Nanobody variants against a RuvC-like resolvase

The target is a RuvC-like resolvase: MVHRRILAIDPGNIESAWVVLDADTRRPLAFAKERNEHLLDIISGTDDGPPADHYAIEMVASYGMPVGAEVFETCVWIGRFQQTIDHWSPSAPCDLVKRQPVRLHHCHSTKAKDSNVTQALVDRFAPGQPNKGKGTKAEPGWFHGFRADVWQAYALGVYIADTTSEETTRP

Starting nanobody, numbered sequentially along the chain: QLQLVESGGGLVQAGGSMRLSCAASGSISIDVMGWHRQAPGKQRELVAAILLEFIIYDDSVKGRFTISRDNTKNTVYLQMNSLKVEDTAVYYCARYTFTLSGVDEYWGQGTQVTVSS

Predicted complex (target, then binder):
């Protein structure tokens, strides 16, 4: 059985973090932080099809960051990612999601910091695993290889999976 | 070639209001639209941007300026209230359209806004 997959993006003006996860298990299947042009290639898919069935992009926020050229460039990249998704996966949902709902979902507080969200994910998916759930090279944990903004992309992906499970959605 | 025509600028006293318009050729409904400004001796800076229902404001204008668009008229507006002398600049409309091959970027000619004390 092919599991439904979510591609979640934490966008930047030069590089973006992304995670593909299994929507049922929330297991991260692939992830990186890398150049936006390479992410366009990933969205375009392979001969085996698109990378996901559901897409989510965090909408830019100016909190704690200078508002200006970098924020606008990121907004333009979000538009570019959306159009590439629409072209290659026209039937797949693509949600633009602000940061606060994701924080509220994982931490029950809109004032949660990124570190609080990371800890909530570790508590849920990797209790007792060393190195914040990353494990070791010999015994990789749930979050093996996670770093930087990949955590935030994953938090978004889990938010989508949790809020669109088979009995909980539809306006 | 798509063109953007700004209008609505001029002279206004501090504390006053002004509305800028940017008329576009062709549909803007899925484009990223933005207002930028360039004060004398400064670099051009973002003022506000709109993508679908999502809006971004520079912190210096938040609460005073409002970006909106009318997709039936292919026009983007910038409502500027509580104007300050430091808002004096040439205001430019920007439009970003998307294809698989990349992003096409369009700029208006600019409209001068002068805020007197």
């Amino acid at each position: 059985m092919v599991h439904r997959r979510i591609l979640a993006i934490d966008p930047g003006n030069i590089e973006s973090a992304w995670v593909v996860l299994d929507a049922d298990t929330r297991r991260p299947l692939a992830f990186a932080k890398e150049r936006n042009e390479h992410l366009l290639d990933i969205i375009s898919g392979t001969d085996d099809g698109p990378p996901a069935d559901h897409y989510a992009i965090e909408m830019v926020a100016s909190y704690g960051m200078p508002v200006g050229a970098e924020v606008f460039e990121t907004c333009v990249w979000i538009g570019r990612f959306q159009q590439t998704i629409d072209h290659w996966s026209p039937s797949a949902p693509c949600d633009l999601v602000k940061r606060q709902p994701v924080r509220l979902h994982h931490c029950h507080s809109t004032k949660a910091k990124d570190s609080n969200v990371t800890q909530a994910l570790v508590d849920r998916f990797a209790p007792g695993q060393p190195n914040k759930g990353k494990g070791t090279k010999a015994e990789p944990g749930w979050f093996h290889g996670f770093r930087a903004d990949v955590w935030q992309a994953y938090a978004l992906g889990v938010y989508i999976a949790d809020t669109t499970s088979e009995e909980t959605t539809r306006p | 070639q798509l063109q953007l025509v700004e209008s609505g600028g001029g002279l206004v006293q501090a504390g006053g209001s002004m509305r800028l318009s940017c008329a576009a050729s062709g549909s803007i409904s899925i484009d990223v639209m933005g207002w930028h400004r360039q004060a004398p001796g400064k670099q051009r800076e973002l003022v506000a941007a709109i993508l679908l229902e999502f809006i971004i404001y520079d912190d210096s204008v938040k609460g005073r300026f409002t970006i909106s668009r009318d997709n039936t008229k292919n026009t983007v507006y910038l409502q500027m209230n509580s104007l300050k002398v430091e808002d004096t600049a040439v205001y430019y409309c920007a439009r970003y359209t998307f294809t698989l091959s990349g992003v096409d970027e369009y700029w208006g000619q600019g409209t001068q806004v002068t805020v007197s004390s």

Every structure and every change in binding described here is a computational prediction, not a measurement.

Round 1 makes F54I in CDR2, where the phenylalanine rests against target M59, L96 and K98. Following F54I, the nanobody is predicted to bind more weakly, and the starting design remains the parent. The variant has no reliable placement on the target; the smaller, branched side chain may cover this patch less well in this background.

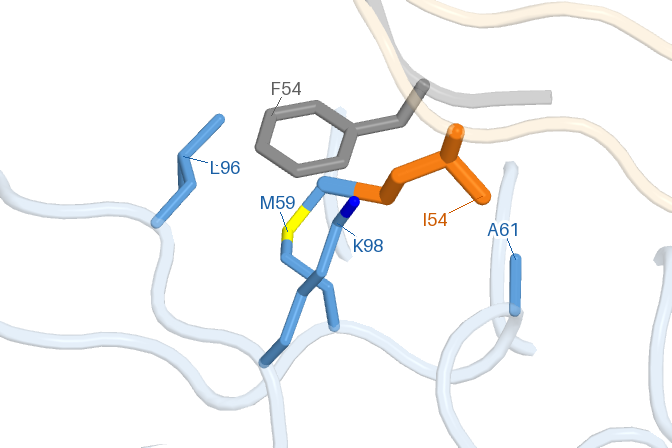
F54I beside target M59, L96 and K98, with the old side chain gray, the new one orange and target residues blue. Throughout, dashed lines are the polar contacts of just the one model drawn; the text counts only contacts that most of the models share.

Round 2 pairs G34A in CDR1 with F98M in CDR3. Binder G34 has no consistent contact, while F98 lies on a target helix, across V76, G79, R80 and Q83. Should both be made, recognition is expected to deteriorate, so the parent stays. The pose is uncertain. Flexible methionine may replace a flat ring poorly, but the added methyl at 34 could also contribute.

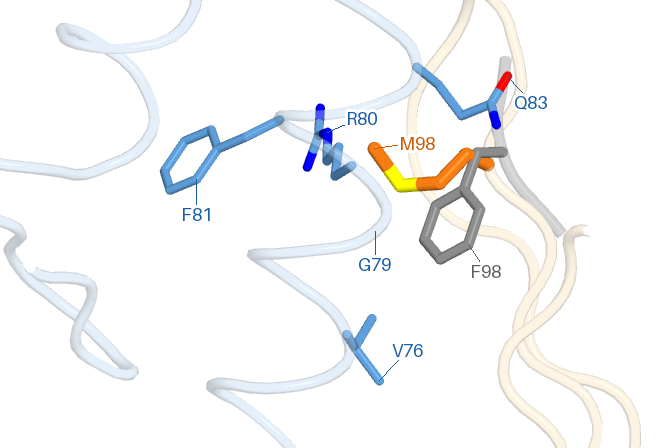
F98M laid onto the parent's pose, near target V76, G79, R80 and Q83.

Round 3 combines F98Y with V103T, adding hydroxyl groups to two CDR3 side chains that both touch target V76 and R80. Should the binder carry this pair, its predicted affinity falls, and neither is kept. No dependable contacts emerge. Burying a hydroxyl without a partner is costly, which could apply at either position.

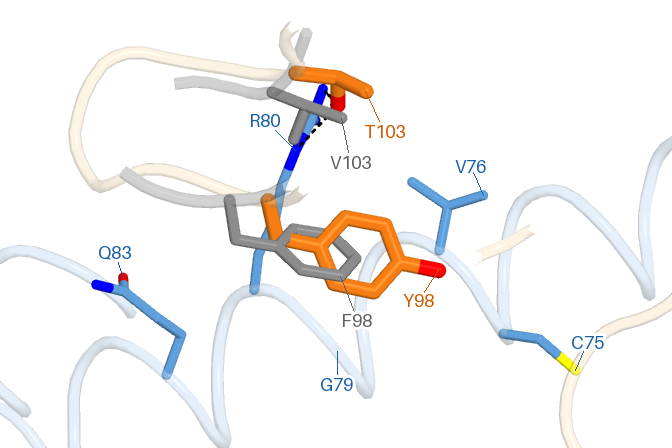
F98Y and V103T with target V76, G79, R80 and Q83.

Round 4 repeats F98Y on the helix, now with L100P, replacing a CDR3 leucine that leans on target H87. Predicted affinity after these substitutions: reduced. The parent is retained, and the variant's binding geometry is unresolved. Tyrosine is shared with round 3, but proline could do its own damage by restricting the loop's backbone.

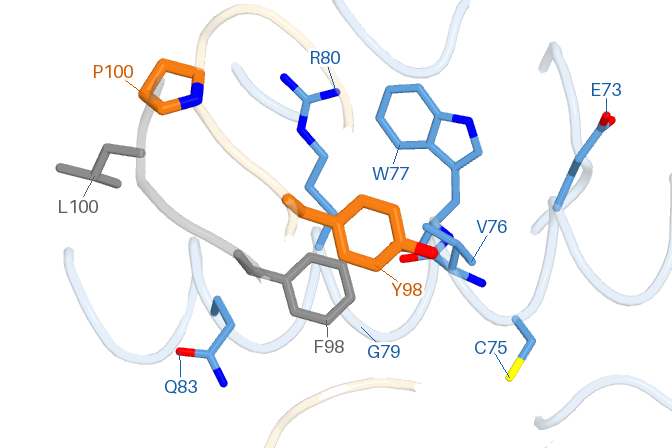
F98Y and L100P superimposed on the parent's pose, with target V76, G79, R80 and Q83.

Round 5 replaces the helix-facing ring through F98N and adds G102Y, at a CDR3 glycine that only grazes target R80. Comment on the pair: seems to hurt modelled binding. It is dropped, with no trustworthy pose to inspect. Asparagine gives up nonpolar surface, and tyrosine might crowd the loop.

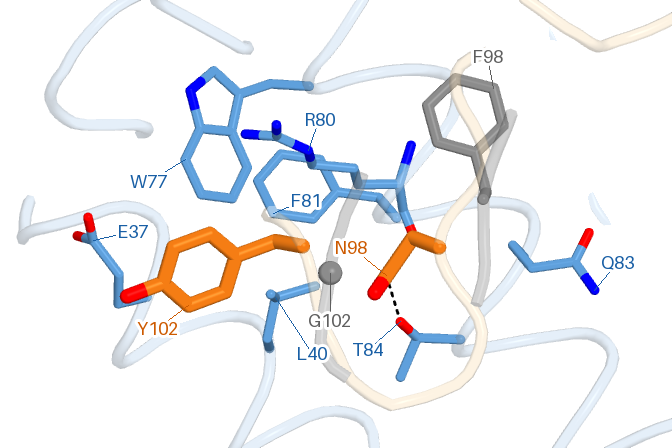
F98N and G102Y among target W77, R80, F81, Q83 and T84.

Round 6 tries Y96W and L100E in CDR3. Binder Y96 touches target F72 and V76, and binder L100 touches target H87. Following these substitutions, computed binding is weaker, and the parent stands. The variant cannot be placed with confidence, so a cost from charging a nonpolar packing position is only a guess.

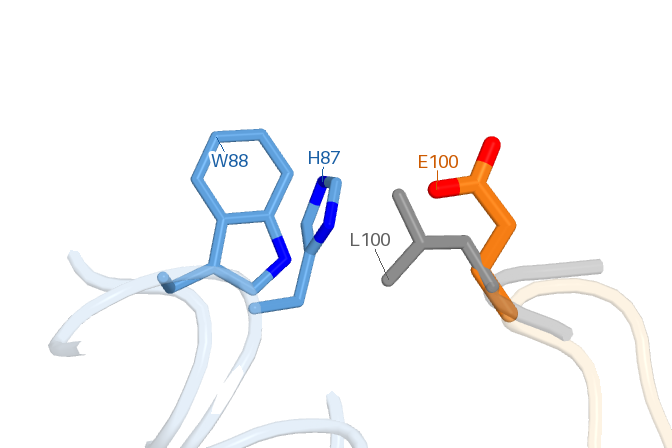
L100E next to target H87 and W88.

Round 7 makes V32L in CDR1, where valine sits against target F72 and C75. Should this change be made, recognition is predicted to improve, and the variant becomes the parent. Leucine keeps those neighbours and also reaches target V76. Its extra carbon probably fills space along the hydrophobic face of the helix.

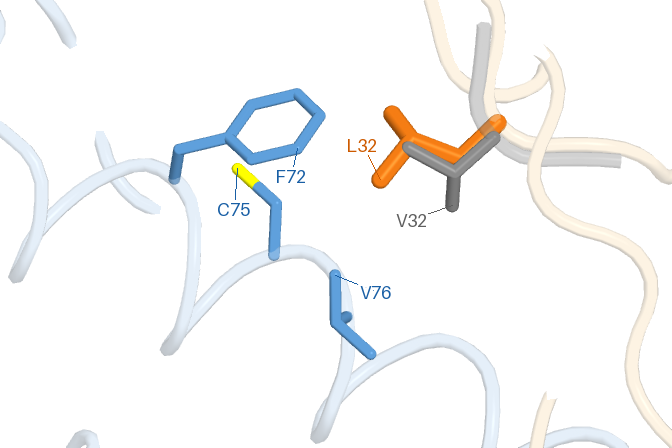
V32L with target F72, C75 and V76.

Round 8 tests F98N alone, removing the ring that covers target V76, G79, R80 and Q83. Should the binder carry F98N, its modelled affinity drops sharply, so F98 stays. No convincing pose results, but the loss now belongs to a single substitution. Target G79 has no side chain and probably leaves a hollow that a flat ring covers much better than a small polar amide.

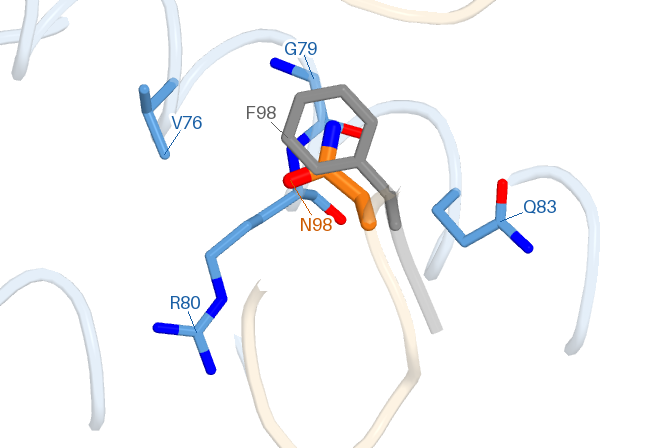
F98N facing target V76, G79, R80 and Q83.

Round 9 introduces L52Y in CDR2, where leucine contacts target L96. Computed affinity after L52Y: improved. The substitution is carried forward. Tyrosine holds on to target L96 and extends to Q82, while binder I56 gains contact with target F72. The longer aromatic side chain seems to bridge the target's strand and helix, perhaps settling the rest of CDR2.

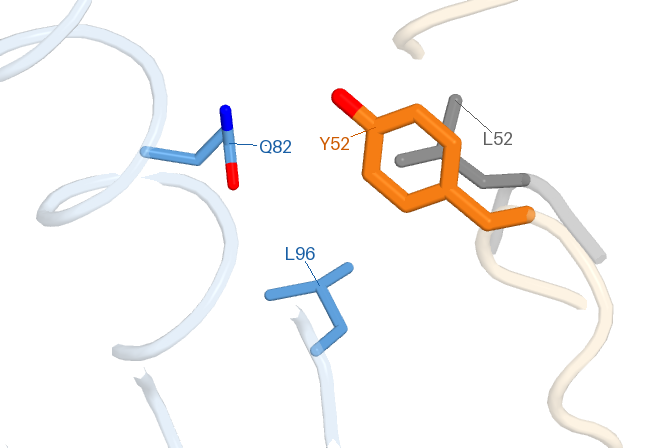
L52Y with target Q82 and L96.

Round 10 combines I55S in CDR2 with Y96W. Binder I55 just brushes target S62, and in this parent Y96 meets only target F72. Comment on the combination: seems to help predicted binding. Both pass into the parent. Serine makes no lasting contact and tryptophan still meets target F72, so the contacts do not explain the gain. A broader ring or a more polar exposed position could each help. Since Y96W is acceptable here, suspicion for round 6 shifts toward L100E, though the parents differ.

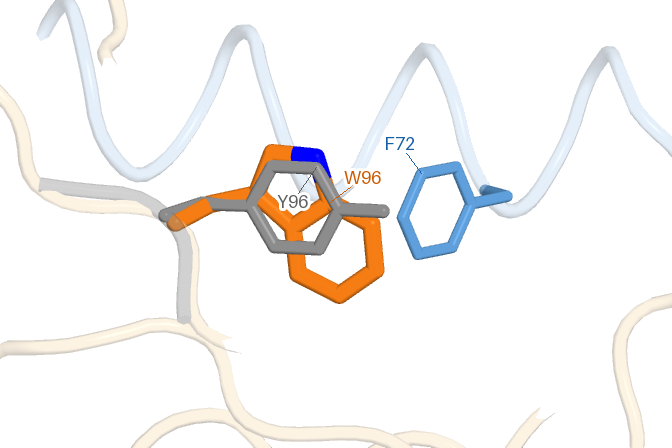
Y96W beside target F72.

Round 11 makes I30K in CDR1 together with F54I. Binder I30 has no regular partner, and F54 still lies against target M59, L96 and K98. Following the two substitutions, the nanobody is expected to bind more strongly, and it becomes the parent. K30 forms a salt bridge with target D86. I54 keeps target M59 and trades L96 and K98 for I78, and binder E53 now touches M59 too. Because F54I alone lost ground in round 1, the charge pair is a plausible source of the gain, but isoleucine may also fit better in a CDR2 that has since changed.

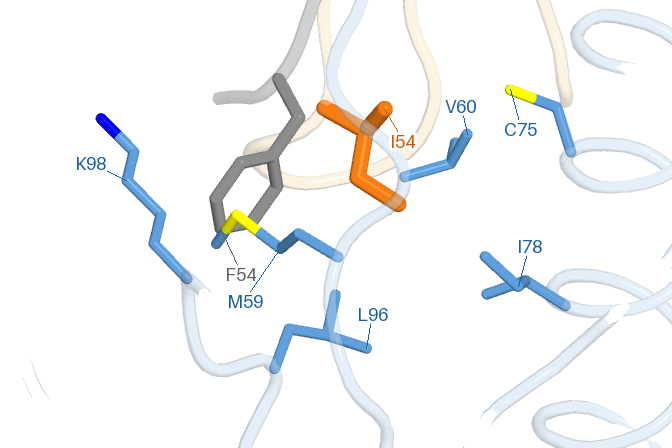
F54I among target M59, I78, L96 and K98.

Round 12 pairs I56A with the reversion W96Y. Binder I56, in CDR2, nestles among target S62, V67, V71, F72 and C75, and W96 touches target F72. Should these be made, modelled recognition deteriorates, and the parent is kept. Alanine reaches only target V67, while tyrosine still meets F72. Binder I54 loses target I78, although binder L51 and L100 pick up target C75 and T84, respectively. Emptying a largely hydrophobic pocket is the likelier cause, but the reversion may share the cost.

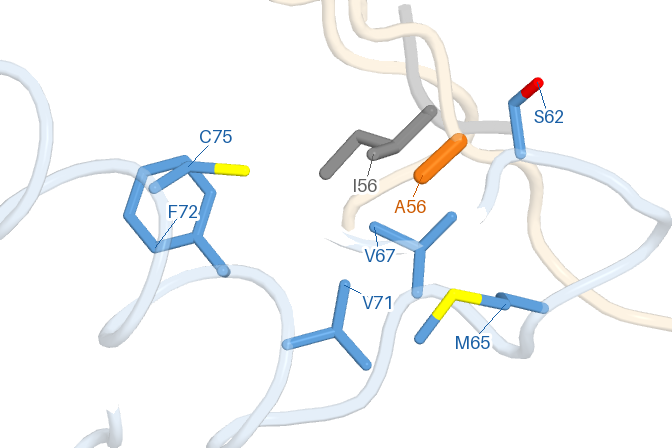
I56A surrounded by target S62, V67, V71, F72 and C75.

Round 13 tries E53L, at the CDR2 glutamate touching target M59, with F98S at the ring on the target helix. Should the binder carry both, its predicted affinity falls steeply, and neither is adopted. The complex is too uncertain to read. Loss of the ring would fit round 8, while the effect of E53L cannot be separated.

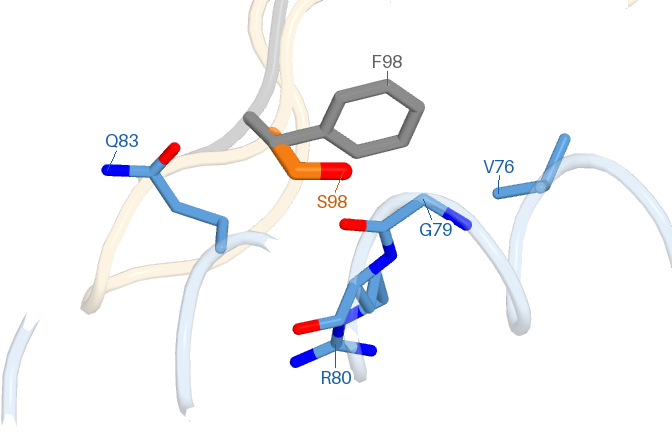
F98S near target V76, G79, R80 and Q83.

Round 14 makes G102A, at the glycine that skims target R80. Predicted affinity after G102A: about unchanged. The parent keeps glycine. Alanine has no stable contact of its own. Binder L100 loses its packing and backbone hydrogen bond with target Q83 but gains T84, and binder V103 gains target V76. These small shifts may roughly cancel.

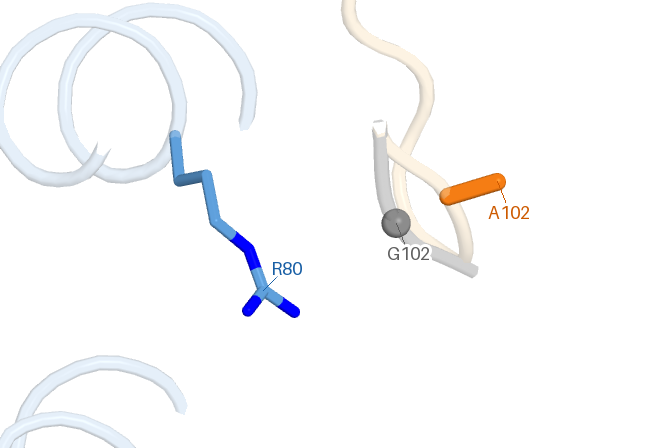
G102A beside target R80.

Round 15 tests F98S by itself, where the ring spans target V76, G79, R80 and Q83. Comment on F98S: seems to hurt computed binding severely. The parent is unchanged. Serine stays against target R80 and Q83 and hydrogen bonds to the R80 backbone, but leaves V76 and G79, and the bond from binder L100's backbone to Q83 disappears. A new hydrogen bond apparently cannot repay the lost nonpolar cover and support for the loop.

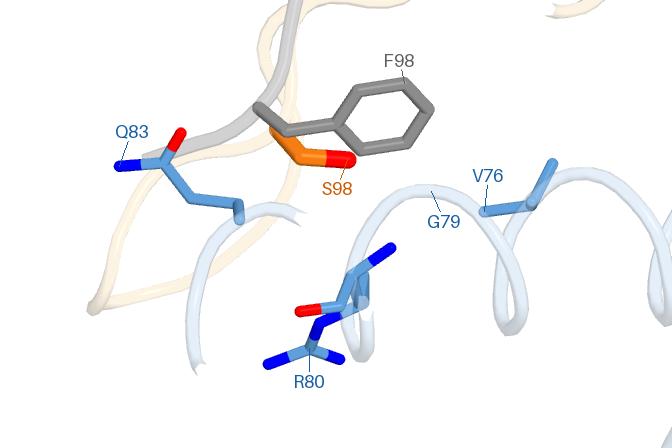
F98S with target V76, G79, R80 and Q83.

Round 16 combines A49L, at a CDR2 alanine against target F72, with F98L on the helix. Following this pair, the nanobody is predicted to bind far more weakly, and the parent stays. No credible pose is available. Leucine at 49 may crowd target F72, and leucine at 98, though hydrophobic, lacks the ring's flat face; either could account for the loss.

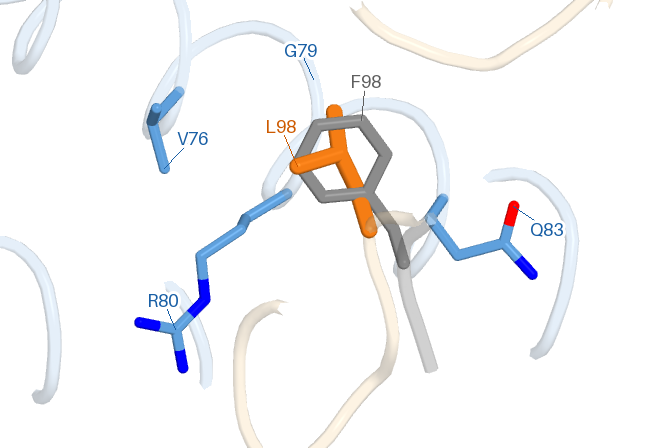
F98L against target V76, G79, R80 and Q83.

The best design overall is the parent from round 11, carrying I30K, V32L, L52Y, F54I, I55S and Y96W. Its predicted binding ranks far above that of the start, and its interface is modelled with confidence.

Its sequence: QLQLVESGGGLVQAGGSMRLSCAASGSISKDLMGWHRQAPGKQRELVAAILYEISIYDDSVKGRFTISRDNTKNTVYLQMNSLKVEDTAVYYCARWTFTLSGVDEYWGQGTQVTVSS

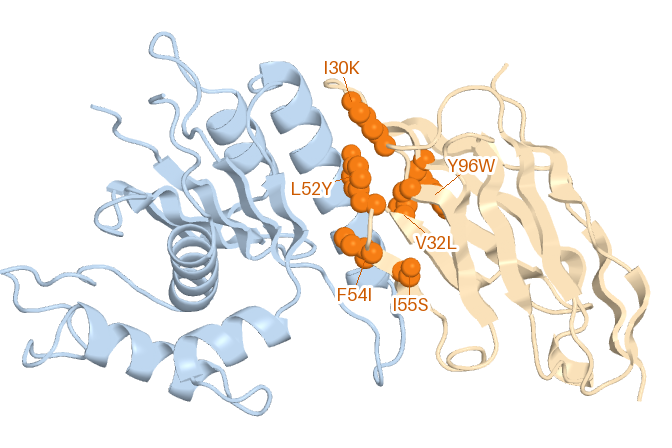
The whole final complex, with the target pale blue, the binder pale orange and side chains that differ from the start as orange spheres.

Against this target, the predictions favor close hydrophobic packing along the helix from V71 to H87. The clearest preference is phenylalanine at binder 98, over target V76, G79, R80 and Q83. Asparagine or serine alone is very costly there, and methionine, tyrosine and leucine appear only in pairs that rank lower. Around target F72, the favored binder has leucine rather than valine at 32, a bulky aliphatic residue at 56 and an aromatic at 96, with small A49 and framework L46 alongside.

Toward the edges, the predictions favor tyrosine at binder 52, reaching target Q82 and L96. The best design also sets binder L51 and I54 against target I78, binder L100 against target Q83 and H87, and a positive charge at binder 30 opposite target D86, though none of these is shown to help on its own. Above all, the predictions argue against trading the ring at 98 for a small polar group. More tentatively, since the evidence comes from paired substitutions, they argue against shrinking binder 56, enlarging 49, or placing proline or a negative charge at 100.